The target is phosphomannomutase from Babesia bovis: MVRQMLIFDMDGTLTDPVQVINNDVKDILRRCKRKNFEIAVVSGSKYEKIKGQLNDGFIDEFDYVFSENGTQVYVKNVLVKSLDITEAIPETKLRKMVEFCLRYIADLDIPTKRGTFIEHRKSLINICPPGRNCSMVDRRRFVEYDSIHHVRQKLIQVLKSQFDSDDCPLSFVAGGQISIDVYPKAWSKSIALSHIGKCDVIHFFGDNTREGGNDFEIYNHPDVIGHTVTGYKDLVNQLEELLAKS

The starting design is a 72-residue minibinder: EEIVRVDISKLGLKSDDDDDDTAEARKYPDDEDPDFIGADVYRNGKWEQVMRADIDEDYDAFMDAFDDLIVR

Predicted complex (target, then binder):
């Protein structure tokens, strides 16, 4: 029996941003499953965001859910593997980076400083100059300030110069509106492929597939047939064509 | 919670009434999960969730998208 899998990005592919999944997408994915395709979703987002957008229990239709770029792996909605950043970055480097960030933030001249400046998550370190527990008013104030003074961009460059290295390659990127995310450079959506096992045909659908986009690596992976979509309506049309040829 | 009328065709939805592409909508902070904000529309005798966003990542996009739905 030929094992075939369809892997989808979330925002811009299965859904419009911040919207729940449309019934037309639910319907065509059920048709794909009846045609013996396995289905998976991969996203940089947390599992709870994915679950909320795959509403009314539709997340249960997915054979795999790869949250946080595939560092958190759910099979039939059960977490079966979780990569931990403390296993990828030496403790001495993590400690020095945290100490550096605390001193750096203490010296920043920014409108508001509250709390939770550094959050150790499973798959990344989040560094937040105003503090994650700031109010929505303080958040907007920082966003405006940052657009003028480039606080995060400057901190990203400093972190790169001190902590990115050949023996521990790291990415430092803007995280949301008020923070910076730090994680191993190798942790792209293509990690998801290592958890699928032997599969005869793998299709990937994403909207940000060009160089520099977050779908680029998985789209161009040699084991994957990549498809670029312009949104969920285009996805439905492409899946109709796929099913007609099956 | 403020209730407004929205154009549900912009959400890719259709009403049971062929001539009515609008519905009542509301936003809510999730009191049991403070990290998220959501929006419902009233359809088929119940409130159905149509939007959900992580406040830290998506708040401005959520608010812009919801405001774009409002019927003037």
């Amino acid at each position: 029996m030929v094992r075939q899998m369809l892997i989808f990005d979330m925002d811009g592919t299965l859904t419009d941003p911040v919207q729940v999944i449309n019934n037309d997408v639910k319907d065509i994915l059920r048709r794909c499953k009846r045609k013996n395709f396995e289905i998976a979703v991969v996203s940089g987002s947390k599992y709870e965001k994915i679950k909320g957008q795959l509403n009314d229990g539709f997340i249960d239709e997915f054979d795999y859910v790869f949250s946080e770029n595939g560092t958190q792996v759910y099979v039939k909605n059960v977490l079966v593997k979780s990569l931990d950043i403390t296993e990828a970055i030496p403790e001495t480097k993590l400690r020095k980076m945290v100490e550096f960030c605390l001193r750096y933030i203490a010296d920043l001249d920014i409108p508001t400083k509250r709390g939770t400046f550094i959050e150790h998550r499973k798959s990344l370190i989040n560094i937040c100059p105003p503090g994650r527990n700031c109010s929505m008013v303080d958040r907007r104030r920082f966003v405006e300030y940052d657009s003028i003074h480039h606080v995060r961009q400057k901190l990203i460059q400093v972190l790169k110069s001190q902590f990115d290295s050949d023996d521990c390659p790291l990415s430092f990127v803007a995280g949301g509106q008020i923070s910076i995310d730090v994680y191993p450079k190798a942790w792209s959506k293509s990690i998801a492929l290592s958890h699928i096992g032997k599969c005869d045909v793998i299709h990937f659908f994403g909207d940000n597939t060009r160089e520099g986009g977050n779908d680029f690596e998985i789209y161009n992976h040699p084991d994957v047939i990549g498809h670029t979509v312009t949104g969920y309506k285009d996805l439905v049309n492409q899946l109709e064509e796929l099913l007609a040829k099956s | 919670e403020e209730i407004v009328r929205v154009d549900i065709s912009k959400l890719g939805l259709k009403s049971d009434d062929d001539d009515d592409d609008t519905a009542e909508a509301r936003k809510y902070p999730d009191d049991e999960d403070p990290d998220f904000i959501g929006a419902d529309v009233y359809r088929n005798g119940k409130w159905e969730q149509v939007m959900r966003a992580d406040i830290d990542e998506d708040y401005d996009a959520f608010m812009d998208a919801f405001d774009d739905l409002i019927v003037r």

The site includes a target loop running through P17, V18, Q19 and V20, and a helix bearing E48, K49 and G52. The binder's fourth strand pairs with that loop, its V50 and R52 making backbone hydrogen bonds to target V20 and V18. From the binder's helix, D58 forms a salt bridge with target K49, while D56 pairs with target R132 and R139. Nothing here has been measured at the bench: the structures and all effects on binding are computed.

The first mutant changes the binder's K to E at position 10 and V to S at position 50. Predicted affinity falls relative to the parent, meaning the best design so far. Serine keeps the backbone bond to target V20, but E10 has no lasting partner, and neighboring L11 loses its contact with target Q19. Binder D30 also ends up near the like charge of target E48. Either the charge reversal or serine's weaker preference for strands could be responsible.

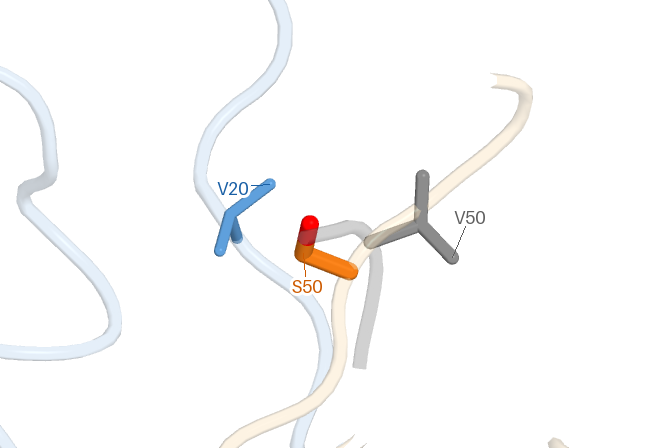
V to S at position 50 beside target V20, with the old side chain gray, the new one orange and the target blue. Each close-up shows one of several predicted models, with close polar atoms joined by dashes; the text follows the consensus of the predictions, so the two can differ.

Next come G to Y at position 12, A to F at position 53 and D to A at position 56, which together land far behind in the prediction. In the parent, G12 bonds through its backbone to target N22, A53 rests on target V18, and D56 holds the target arginines. The mutant cannot be placed reliably, so crowding by the rings and loss of the salt bridges are only plausible explanations.

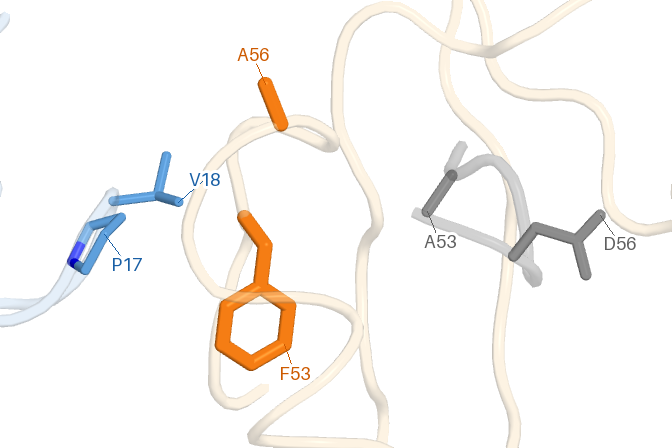
D to A at position 56 and A to F at position 53 near target P17 and V18, with the parent overlaid on the new pose.

Changing R to Q at position 52, I to W at position 55 and D to I at position 58 is strongly disfavored by the calculation. The original residues touch target G52, M136 and V18, respectively, and D58 also pairs with target K49. Isoleucine cannot replace that charge, though without a trustworthy pose the cause stays open.

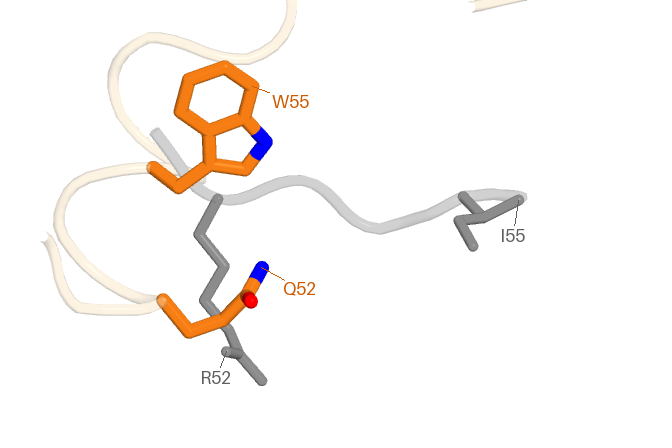
R to Q at position 52 and I to W at position 55, with the parent overlaid on the new pose.

With G to Y at position 12, F to D at position 36 and Y to D at position 59, predicted affinity drops sharply. The parent's F36 and Y59 lie against target K49 and M136, and the mutant finds no convincing placement. Swapping those rings for small charged groups probably sacrifices packing, and the binder's loop may also miss glycine's flexibility.

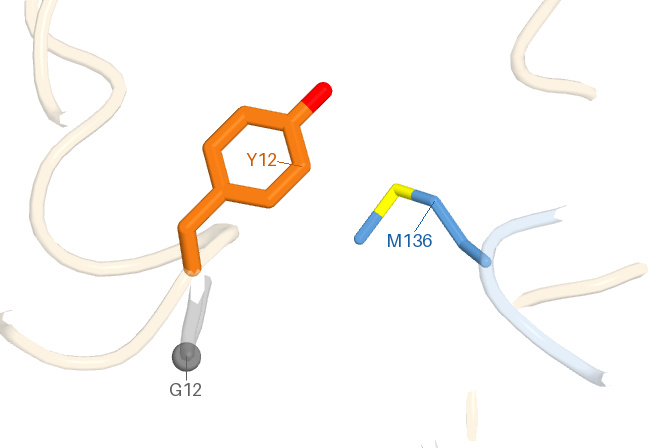
G to Y at position 12 near target M136, with the parent superimposed on the new pose.

Another mutant combines M to L at position 51, R to Y at position 52 and A to I at position 61. It comes out far ahead in the prediction and becomes the parent. On the pairing strand, L51 keeps methionine's contact with target V18 and adds Q19, while Y52 preserves the backbone bond to V18 and the contact with target G52. From the helix, I61 packs against V18, which alanine only grazed. Fuller burial of this hydrophobic valine is a likely benefit, although no single mutation can take the credit.

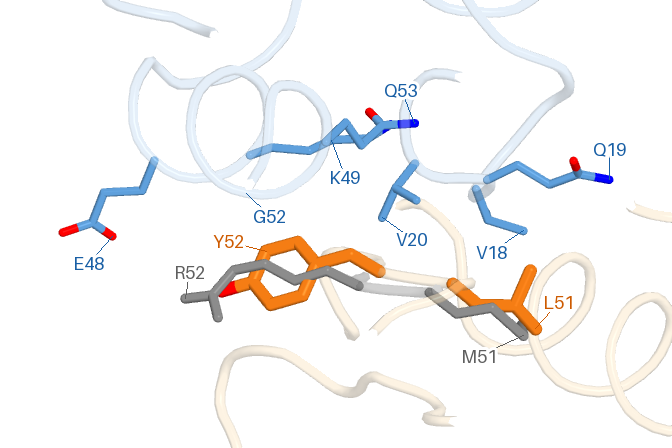
R to Y at position 52 and M to L at position 51 among target V18, Q19, V20, K49 and G52.

On this parent, A to G at position 23, Q to K at position 49 and D to K at position 68 are predicted to diminish binding. The lysine at 49 lies on target V20 as glutamine did, and the other two positions make no lasting target contact. Binder L13 and K14 even gain contacts, so the interface does not explain the decline. Glycine might destabilize the binder's second strand.

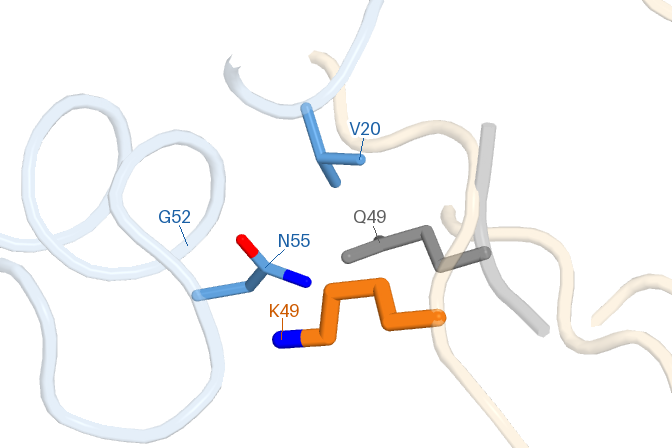
Q to K at position 49 with target V20, G52 and N55.

The calculation heavily disfavors the next set, D to I at position 33 with D to Y at positions 56 and 58. In the parent, D33 bonds to the backbone of target M136, D56 pairs with target R132 and R139, and D58 with target K49. No dependable pose emerges, perhaps because bulky neutral residues cannot satisfy those basic partners.

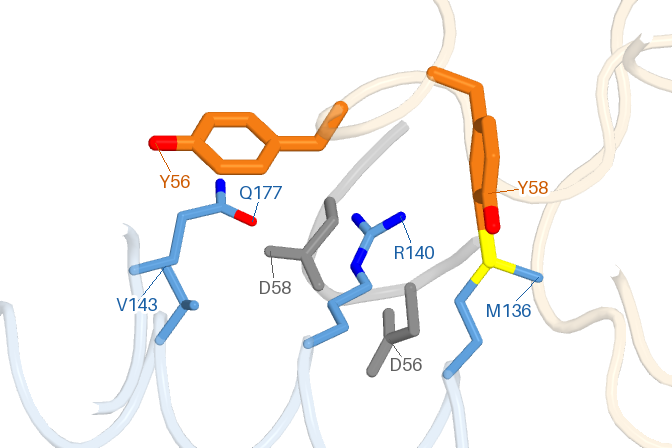
D to Y at positions 56 and 58 near target M136, R140, V143 and Q177, with the parent overlaid on the new pose.

Pairing D to F at position 58 with D to H at position 60 sends predicted affinity steeply down, and the binder's placement becomes uncertain. The parent's D60 hydrogen-bonds to target Q177. Its D58 sits near the like charge of target D11, but any relief from removing that repulsion may be outweighed by losing the salt bridge to target K49.

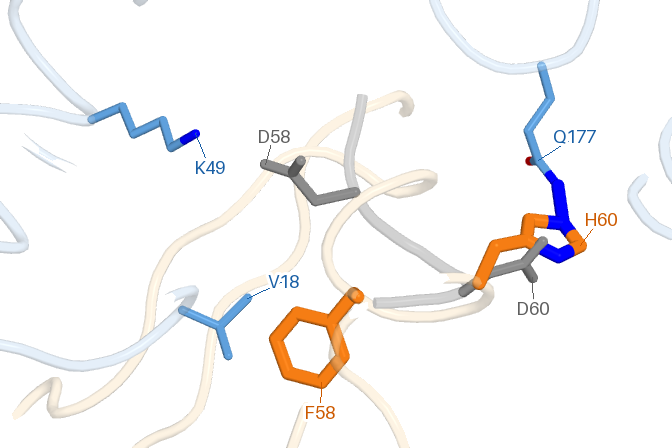
D to H at position 60 and D to F at position 58 with target V18, K49 and Q177.

D to H at position 33 and Q to K at position 49 are together predicted to boost binding, and both are carried forward. Loop residue 33 leaves the backbone of target M136 to pack and hydrogen-bond with target E48, an acid that aspartate would tend to repel. Binder K49 stays on target V20 and adds a bond to the backbone of target G52, while binder D56 gains a salt bridge to target R121. The same lysine appeared in a losing mutant, so its value may depend on its company.

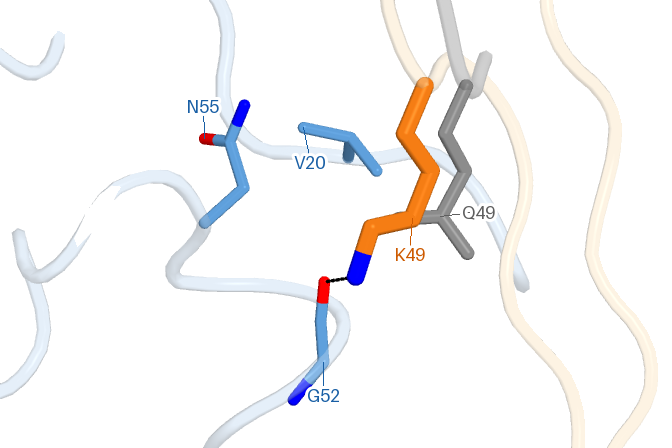
Q to K at position 49 alongside target V20, G52 and N55.

A mutant with I to E at position 3 and A to G at position 53 comes out slightly behind in the prediction. Position 3 has no stable target contact either way. Glycine lacks the methyl group that rested on target V18, which may account for the small cost, though the bond between binder H33 and target E48 also disappears.

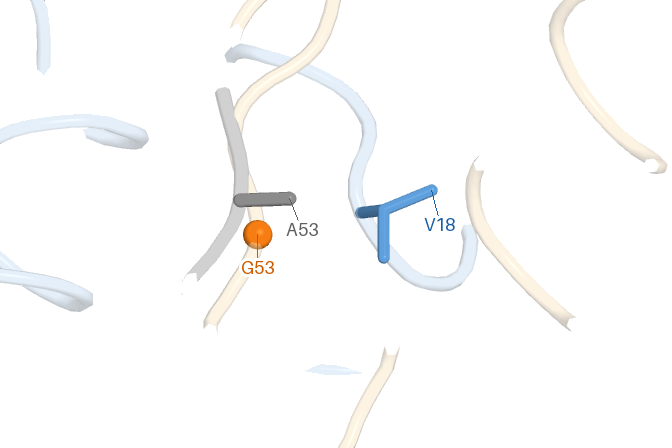
A to G at position 53 next to target V18.

Changing D to E at position 54 and D to Q at position 60 leaves predicted affinity about level, and the parent stays. The longer E54 reaches target K46 for a salt bridge, but Q60 gives up the hydrogen bond to target Q177, and binder H33 and D56 lose bonds to target E48 and R132. The gains and losses appear to cancel.

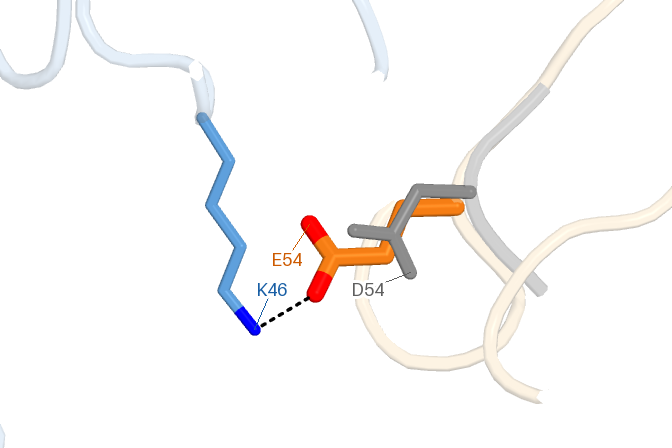
D to E at position 54 beside target K46.

Next are D to S at position 40, K to N at position 49 and I to V at position 61, and predicted affinity falls a long way. The shorter N49 only brushes target V20 and no longer bonds to target G52. V61 still touches target V18, with less bulk, and position 40 stays off the interface. Reduced reach at 49 and 61 is a reasonable suspect.

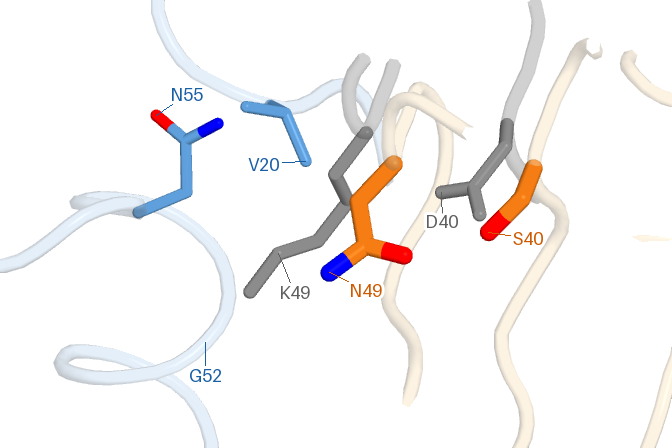
K to N at position 49 and D to S at position 40, with target V20, G52 and N55.

Y to S at position 52 with D to N at position 60 is predicted to diminish binding greatly. Serine keeps the backbone bond to target V18 but loses the ring's packing against target K49. Binder K49 lets go of the target G52 backbone, and N60 touches target Q177 without a hydrogen bond. Since losing that Q177 bond was tolerated earlier, the missing tyrosine seems the likelier cause.

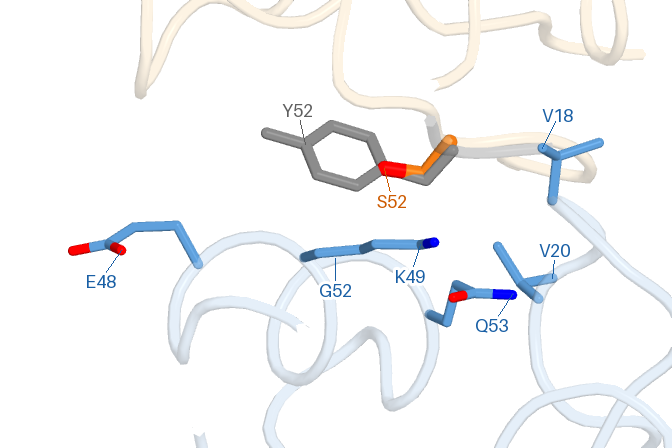
Y to S at position 52 among target V18, V20, E48, K49, G52 and Q53.

Mutating F to L at position 36 and R to Y at position 43 puts the design far behind in the prediction, with no reliable pose. The parent's F36 lies across target E48 and K49, whereas R43 has no regular target partner. Leucine may cover those side chains less well than a flat ring, or the change at 43 may disturb the binder's fold.

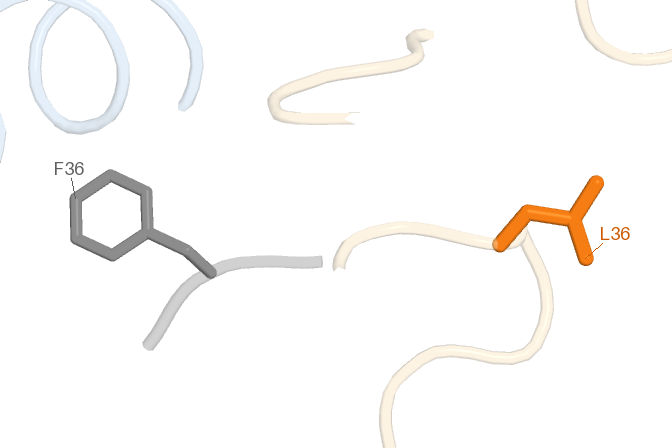
F to L at position 36, with the parent superimposed on the new pose.

The combination of G to K at position 38 and A to V at position 65 is favored by the calculation and becomes the parent. On the helix, V65 settles against target V18, which alanine scarcely reached. K38 makes no lasting target contact, but replacing glycine could steady the third strand, so either mutation may contribute.

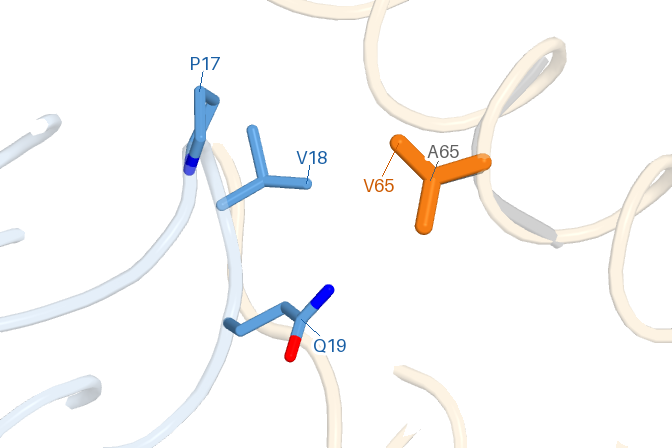
A to V at position 65 near target P17, V18 and Q19, with the previous parent overlaid on the new pose.

With A to Y at position 53, E to D at position 57 and D to Y at position 58, predicted affinity plunges. New contacts do form: Y53 bonds to target D11, and D57 to target R132 and Q177. However, residue 58 leaves target V18 and K49 for G176, and binder I61 comes off V18. The additions apparently cannot repay the disruption around that valine.

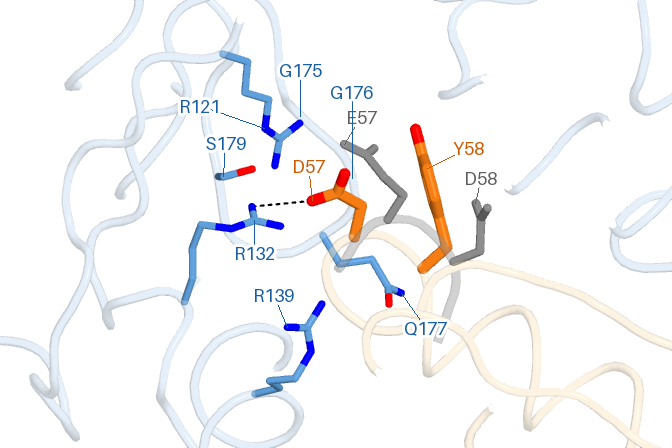
E to D at position 57 and D to Y at position 58 with target R121, R132, R139, G176 and Q177.

The best design overall carries H33, K38, K49, L51, Y52, I61 and V65, and comes out far ahead of the start in the prediction, with a confidently modelled interface: EEIVRVDISKLGLKSDDDDDDTAEARKYPDDEHPDFIKADVYRNGKWEKVLYADIDEDYDIFMDVFDDLIVR

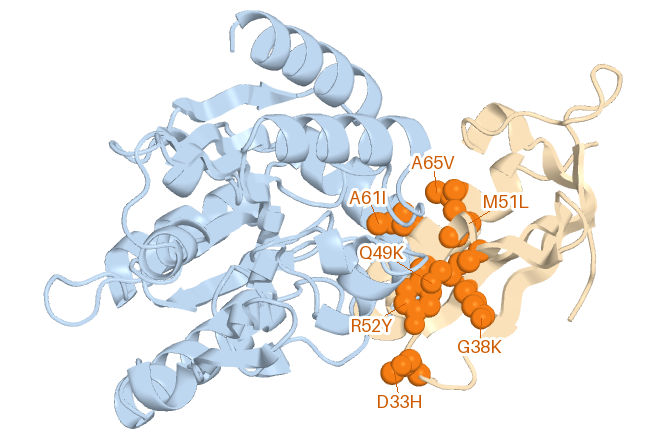
The final complex, with the target pale blue, the binder pale orange and side chains that differ from the start as orange spheres.

The predictions favor a binder that pairs its backbone at positions 50 and 52 with target V20 and V18, then surrounds V18 with aliphatic side chains: leucine at 51, a small alanine at 53, isoleucine at 61 and valine at 65. Against the target helix they favor aromatic rings at 36 and 52, a histidine at 33 that can bond to target E48, and a long lysine at 49 reaching target V20 and G52. Acids at 54 and 58 complement target K46 and K49.

Because the mutations came in groups, the cautions are inferences too. Every mutant that replaces binder D58 or D56 fares far worse in the calculation, although D56 has no lasting contact in the final model. The predictions also argue against shrinking residues 36, 49 or 52, putting a large ring at 53, or gaining outlying polar contacts at the expense of packing around target V18.